Redesigning an antibody against BolA

The surface this antibody covers on BolA, a cell division protein from Gammaproteobacteria, centres on a short loop and the helix that follows it. The loop is uncharged, the helix displays glutamines and lysines, and an acidic side chain sits off to one side near the end of a strand.

Target sequence: MESDKIKEMLASALGDCDIEVDITGNKLVLRLVSDIFEGLSQVKRQKKVYAILNDMVTSGEVHAVTMYTSTPREIGR

Starting antibody Fv, heavy and light variable domains: VH: QVQLVQSGSELKKPGASVKVSCKASGYTFTNHDINWVRQAPGQGLEWMGWINTIYATPTYAQGFTGRFVFSLDTSVSTAYLQISSLKAEDTAVYYCAREAGYDSERGIFIDGLDVWGQGTTVTVSS VL: DIQMTQSPSTLSASVGDRVTITCRASQSVSDDLAWYQQKPGKAPKLLIYKASSLQSGVPSRFSGSGSGTEFTLTISSLQPDDFATYYCQQDDTPPYTFGQGTKLEIK

Modelled complex:
Amino acid sequence: MESDKIKEMLASALGDCDIEVDITGNKLVLRLVSDIFEGLSQVKRQKKVYAILNDMVTSGEVHAVTMYTSTPREIGR
Amino acid sequence: QVQLVQSGSELKKPGASVKVSCKASGYTFTNHDINWVRQAPGQGLEWMGWINTIYATPTYAQGFTGRFVFSLDTSVSTAYLQISSLKAEDTAVYYCAREAGYDSERGIFIDGLDVWGQGTTVTVSS
Amino acid sequence: DIQMTQSPSTLSASVGDRVTITCRASQSVSDDLAWYQQKPGKAPKLLIYKASSLQSGVPSRFSGSGSGTEFTLTISSLQPDDFATYYCQQDDTPPYTFGQGTKLEIK
């Protein structure tokens, strides 16, 4: 499991998005900032990201995913 | 014992303001967005919008972009609906409801408004 | 805005009957459809989410089906506790509109 591969998957699927990836063993922490989250509730944002990562989760490559999803406006940009 | 408890009924004159509270308990408040739903007497349910409980970012349905304000106080796990310049047509029951989310025990996402407050009746009359 | 139209507006039925309530969307909402039950003076209660998924604690006589623009709620054998008003809601595209409601009355 590689940070650059995850960033590439997310960037390809999400488009213009600031992506931070932290990996500890099989635990993944994501920080995502993008206008694509505008108008989406927390759960809808999580579903969108989780759908991109689904193959890695179902294969057992990743056991835990923590995500912080925001728009630029939500974090003062 | 997840619950949302709303403030009591209000009787107001036209032109006044009202602030309805919605206090959450039994769950982590910032894990679930809060929706507001209106029901005028004898009428159906009308979605007013929601507020993101992490960033306090409201989203309003088109008819609710003016006199209606959603806010939070996360220190007391409470959401608020404020209505200014009250009109007779604002007479209704106002509900808060949380959007469901990831259920870690079942490993699934649950959708919809799974927990509702008991409703707050706001009556506006001369 | 996506309009949600329920039919019928009122339904009279007897205990033990099979009843079906229909909800139609003015454009596709995929399977992003929820059903709620409301009794007089009470808050709505979630029955079905994602068109067909039964909420925890809801009796198995309730079921939902459909996708796109047409959805149904079915009660396989009506019980006294089921006389209420039922609402559909789409949660695909804001505003997340409700149907106008279907009142289920005892015959």

Residues are numbered sequentially along each chain, without an antibody numbering scheme. Antibody residues are marked heavy or light, and all others belong to the target. Every structure and outcome here is computed, and no binding was measured.

At the start, heavy T30, D33 and T53 hydrogen-bond to target Q42, while heavy W50 covers the G39–S41 loop. Heavy E99 and D111 form salt bridges with K44 and K47, and heavy F109 lies along the helix. Each step edits the working design, the best so far, and is compared with it.

Step 1. Does heavy D33G weaken or strengthen binding to the target? Prediction: it weakens binding. In CDR-H1, heavy D33 hydrogen-bonds to both the side chain and the backbone of target Q42. Glycine manages only a backbone-mediated bond. Heavy W50, N52 and T53 pick up new contacts with Q42, but the heavy E99 salt bridge to K44 disappears, as do the contacts of heavy I54 with Q42 and heavy Y55 with E74. The aspartate probably helps position the wider interface, and it stays.

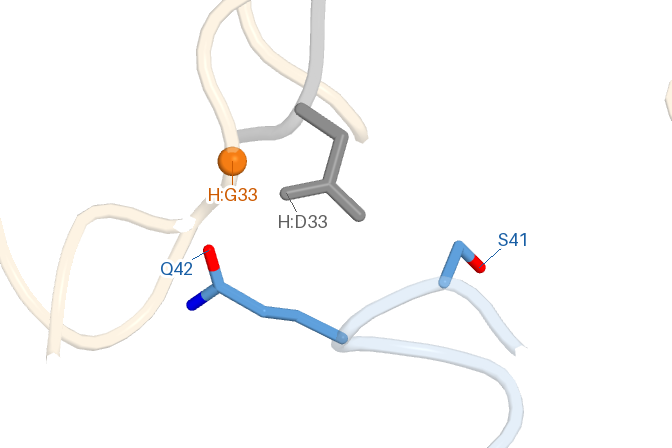
Heavy D33G beside target S41 and Q42, with the old side chain in gray, the new one in orange and target residues in blue. These views use one predicted model apiece and draw its polar contacts as dashes; the discussion ignores those that don't recur across predictions.

Step 2. How does heavy G107F fare against the working design? Prediction: about equally. This CDR-H3 position has no stable contact with the target as either glycine or phenylalanine. An aromatic ring can bury a lot of surface, but here it finds none to settle on. The edit is not kept.

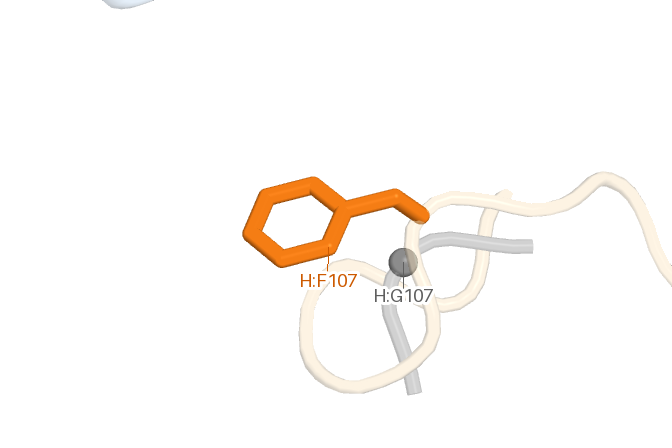
Heavy G107F, with no target residue near enough to be drawn.

Step 3. What's the likely effect of heavy T53F? Prediction: a large loss in binding. The threonine in CDR-H2 hydrogen-bonds to target Q42. With phenylalanine, the complex cannot be placed reliably, so there are no new contacts to interpret. Swapping a small hydroxyl side chain for a bulky ring plausibly both removes the bond and crowds Q42. Threonine remains.

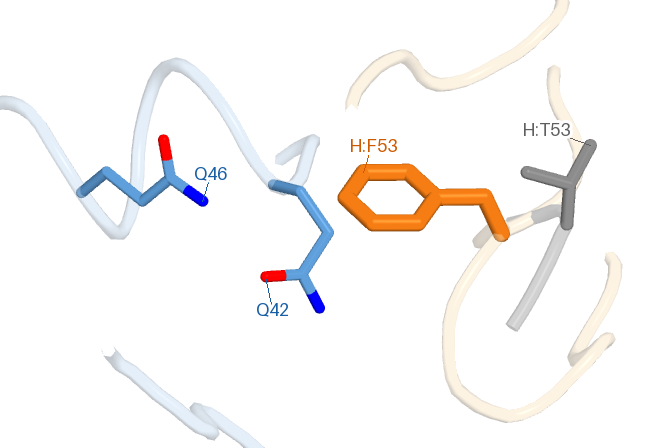
Heavy T53F with target Q42 and Q46.

Step 4. Does heavy G101S represent an improvement? Prediction: no, a regression. Glycine and serine both just graze target V43, so the contacts do not explain the result. CDR-H3 may need glycine's backbone freedom here, though that is a guess. The working design is unchanged.

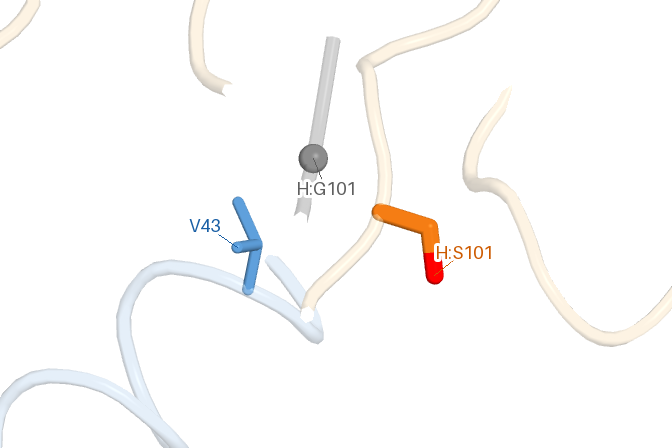
Heavy G101S next to target V43.

Step 5. Does heavy I54R weaken or strengthen binding? Prediction: it strengthens binding. The CDR-H2 isoleucine rests against target Q42, whereas the longer arginine reaches Y68 on the strand. Heavy N52 now contacts Q42, so that residue stays covered. Arginine's flat, charged tip often sits well against aromatic rings, which may account for the gain. Heavy R54 joins the working design.

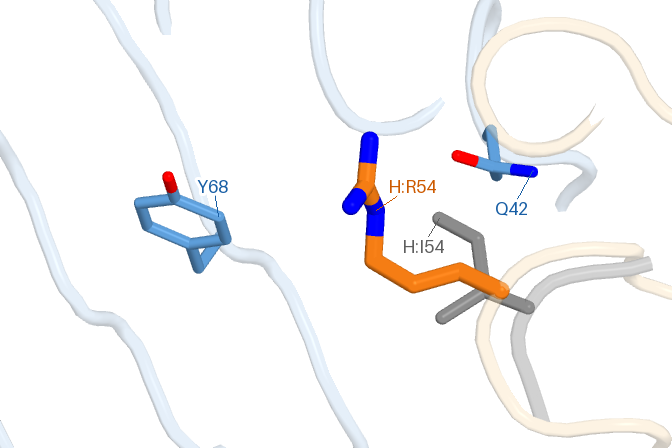
Heavy I54R with target Q42 and Y68.

Step 6. How does heavy T57I compare with the working design? Prediction: it fares worse. Heavy T57, in CDR-H2, lies against target E74 and hydrogen-bonds to it. Isoleucine is similarly branched but has no hydroxyl, and it hardly meets E74. Heavy D33 also loses contact with S41. The carboxylate appears to need a polar partner, and threonine is retained.

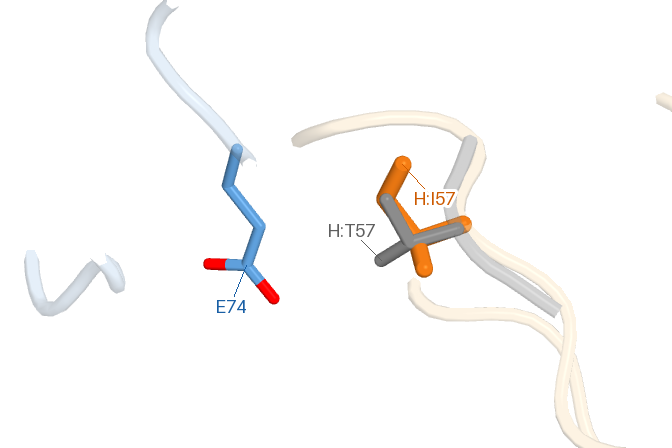
Heavy T57I beside target E74.

Step 7. What's the likely effect of heavy N31D? Prediction: no real change. This CDR-H1 residue only skims target Q42, before and after. The edit adds a negative charge with little change in shape, and that charge finds no partner. Asparagine stays.

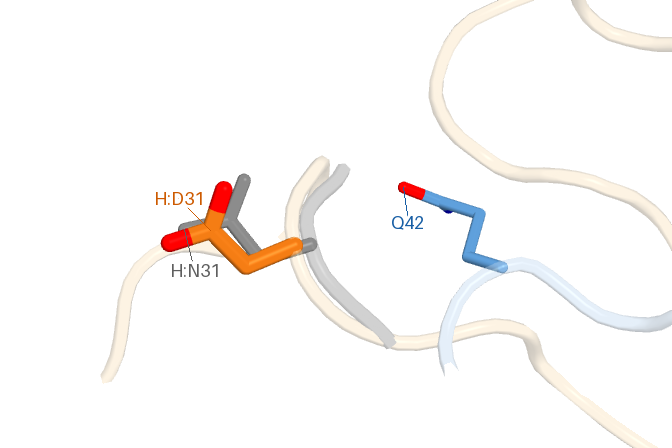
Heavy N31D near target Q42.

Step 8. Is heavy N52G an improvement? Prediction: no, it is a regression. Heavy N52 in CDR-H2 has leaned on target Q42 since step 5. Glycine makes no lasting contact, and heavy D33 again slips away from S41. Removing the side chain probably leaves a gap beside Q42 or loosens the loop. The edit is dropped.

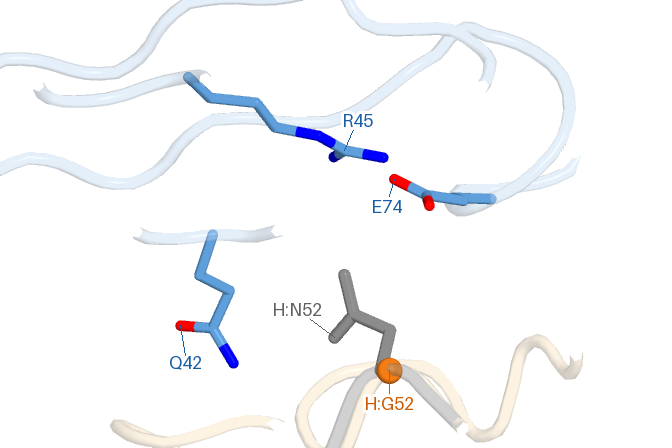
Heavy N52G with target Q42, R45 and E74.

Step 9. Does heavy Y102H + heavy F109R + light K50Q weaken or strengthen binding? Prediction: it weakens binding greatly. In CDR-H3, heavy F109 spans target V43, Q46, K47 and Y50. Arginine still reaches Q46 and Y50, even hydrogen-bonding to Q46, but gives up V43 and K47. Heavy H102 loses the tyrosine's faint touch on Y50.

In CDR-L2, light Q50 removes a positive charge close to K47, and new salt bridges join light D32 to K47 and light D91 to K44. These apparent benefits do not rescue the design. Replacing a well-seated ring with a cation beside a lysine-bearing helix is a plausible cause, but no edit is tested alone. None is kept.

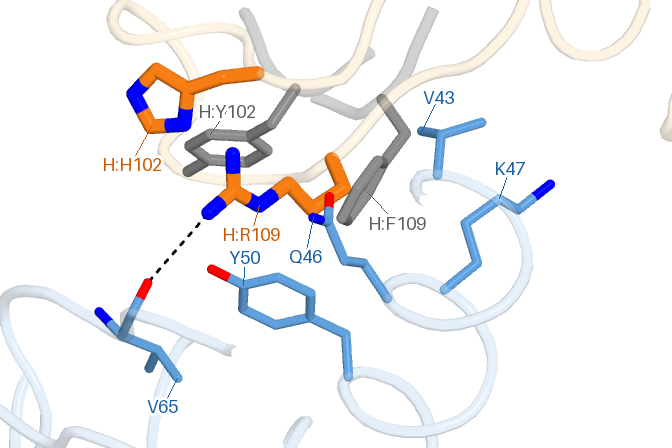
Heavy F109R and Y102H with target V43, Q46, K47, Y50 and V65.

Step 10. How does heavy W50F fare against the working design? Prediction: it fares better. Tryptophan, at the start of CDR-H2, contacts target G39 and S41, while phenylalanine contacts L40 and S41. The smaller ring may fit this loop more closely while still offering a nonpolar face. Heavy F50 is carried forward.

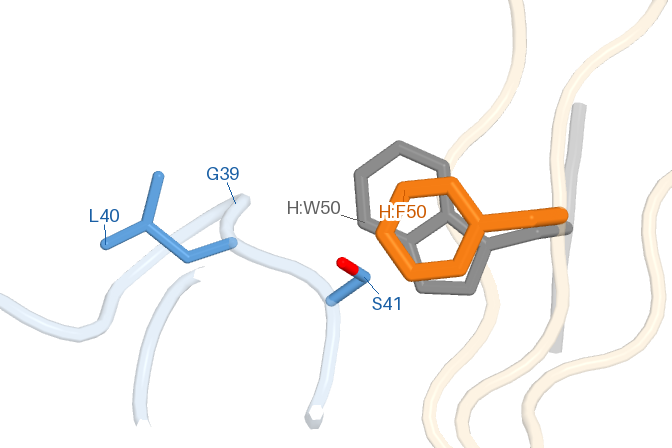
Heavy W50F against target G39, L40 and S41.

Step 11. What's the likely effect of heavy T53S + S104P + G107F? Prediction: a gain in binding. Heavy S53 preserves the hydrogen bond to target Q42. The larger change is in CDR-H3, where heavy positions 104 and 107 had no stable target contact. Heavy P104 now forms a backbone-to-backbone hydrogen bond with V65, and heavy F107 nestles among Y50, V57, H63, A64 and V65. Heavy Y102 joins in, contacting Q46 and V65 and bonding to the V65 backbone. Meanwhile, heavy N52 and R54 give up interactions with Q42.

Heavy G107F alone made no real difference in step 2, on an earlier design. Proline may shape the loop so that the ring can reach this largely nonpolar patch, but the credit cannot be divided. All three edits enter the working design.

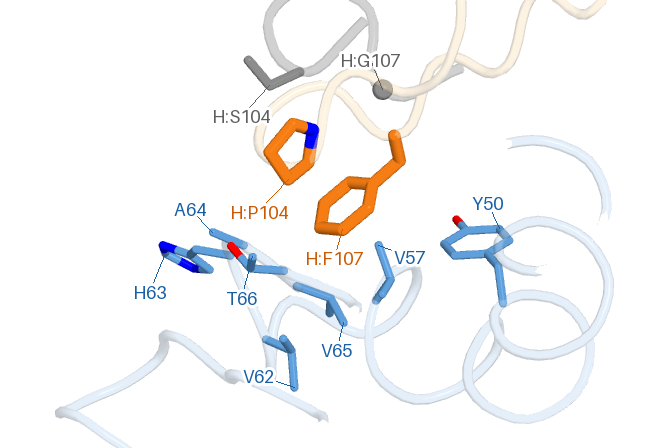
Heavy G107F and S104P with target Y50, V57 and V62 through T66, the old binder laid onto the new pose.

Step 12. Does heavy N52R + heavy T57S + light Y96Q represent an improvement? Prediction: no, a large regression. Heavy N52 by now only brushes target Q42, R45 and E74. Arginine gains a salt bridge to E74 but presses against the like-charged R45. Heavy S57 keeps threonine's interactions with E74, while light Q96 in CDR-L3 largely loses the tyrosine's contact with K44.

Heavy T30 and D33 each lose a hydrogen bond to Q42, and new bonds from heavy N31, heavy E99 and light D91 do not compensate. Charge repulsion and the missing ring may both contribute. The whole set is discarded.

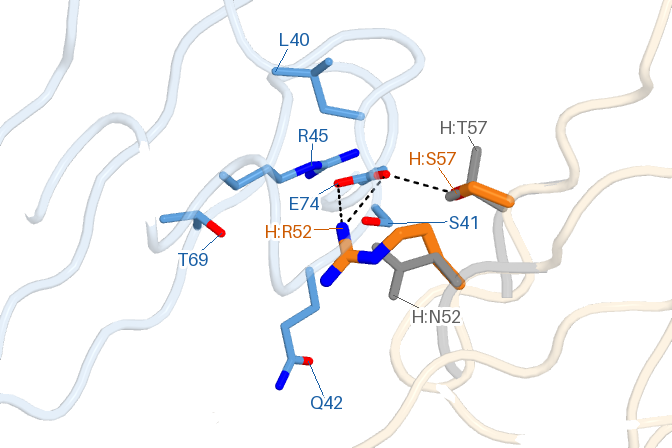
Heavy N52R and T57S with target L40, S41, Q42, R45, T69 and E74.

Step 13. Does heavy F50W weaken or strengthen binding? Prediction: it weakens binding. This reverses step 10 in the newer background. Both rings now contact target L40 and S41, so reaching L40 cannot be the whole explanation for phenylalanine's advantage. With tryptophan, heavy D33 loses contact with S41, suggesting that the larger ring disturbs its neighbours. Phenylalanine stays.

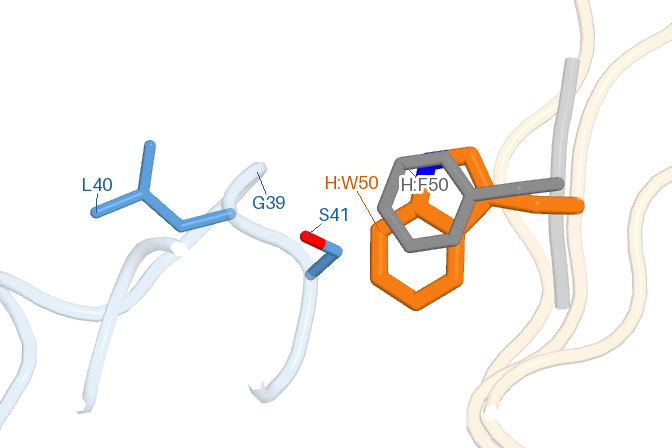
Heavy F50W with target G39, L40 and S41.

Step 14. How does heavy I110S compare with the working design? Prediction: about equally. Either side chain at this CDR-H3 position makes only glancing contact with target V43. Heavy N52 regains Q42 and light D91 forms a salt bridge to K44, without a net benefit. The position seems tolerant, and the edit is not adopted.

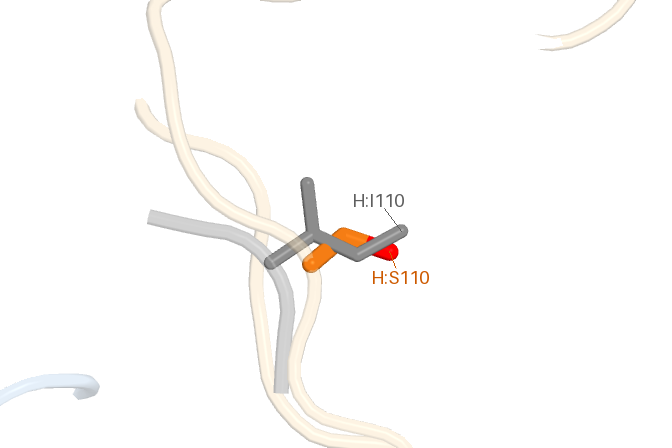
Heavy I110S, with no target residue within drawing range.

Step 15. What's the likely effect of heavy S53T + T57S + E99Q? Prediction: a large loss in binding. The two CDR-H2 swaps preserve their hydrogen bonds to target Q42 and E74. In CDR-H3, heavy Q99 still touches V43 but loses glutamate's hydrogen bond to S41 and salt bridge to K44. Light Y96 also comes away from K44. The lost charge is the leading suspect, although this step does not isolate it. None of the edits is kept.

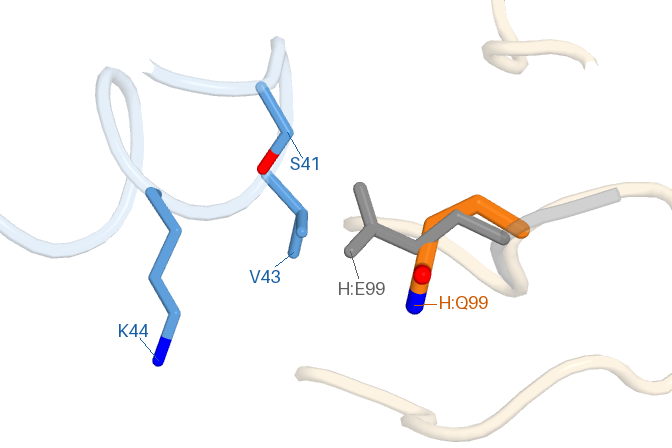
Heavy E99Q with target S41, V43 and K44.

The best design overall comes from step 11 and carries heavy W50F + T53S + I54R + S104P + G107F. It is predicted to bind far better than the start, with a confidently modelled interface.

Final sequence: VH: QVQLVQSGSELKKPGASVKVSCKASGYTFTNHDINWVRQAPGQGLEWMGFINSRYATPTYAQGFTGRFVFSLDTSVSTAYLQISSLKAEDTAVYYCAREAGYDPERFIFIDGLDVWGQGTTVTVSS VL: DIQMTQSPSTLSASVGDRVTITCRASQSVSDDLAWYQQKPGKAPKLLIYKASSLQSGVPSRFSGSGSGTEFTLTISSLQPDDFATYYCQQDDTPPYTFGQGTKLEIK

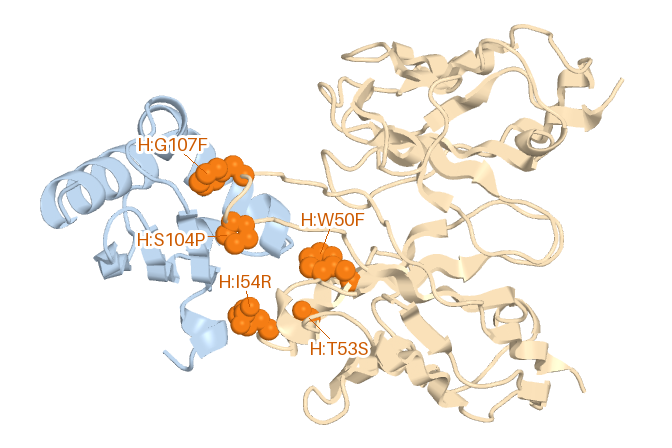
The final complex, with the target in pale blue, the binder in pale orange and side chains that differ from the start as orange spheres.

So what does BolA want from a binder? The predictions favor compact polar partners around target Q42: aspartate at heavy 33, asparagine at heavy 52 and a small hydroxyl side chain at heavy 53. They favor a hydroxyl at heavy 57 for E74, arginine at heavy 54 for Y68, and phenylalanine over tryptophan at heavy 50 for the loop.

Along the helix, the best modelled design keeps acidic heavy E99 and D111 opposite K44 and K47, supported by the rings of heavy F109 and light Y96. Heavy Y102, P104 and F107 together extend the interface onto the strand around V65, combining backbone hydrogen bonds with nonpolar burial.

The predictions argue against glycine at heavy 33 or 52, a bulky ring at heavy 53, isoleucine at heavy 57 and serine at heavy 101. With less certainty, since the edits came in groups, they also discourage neutralizing heavy E99 or placing arginine at heavy 52 or 109, near the target's own positive charges.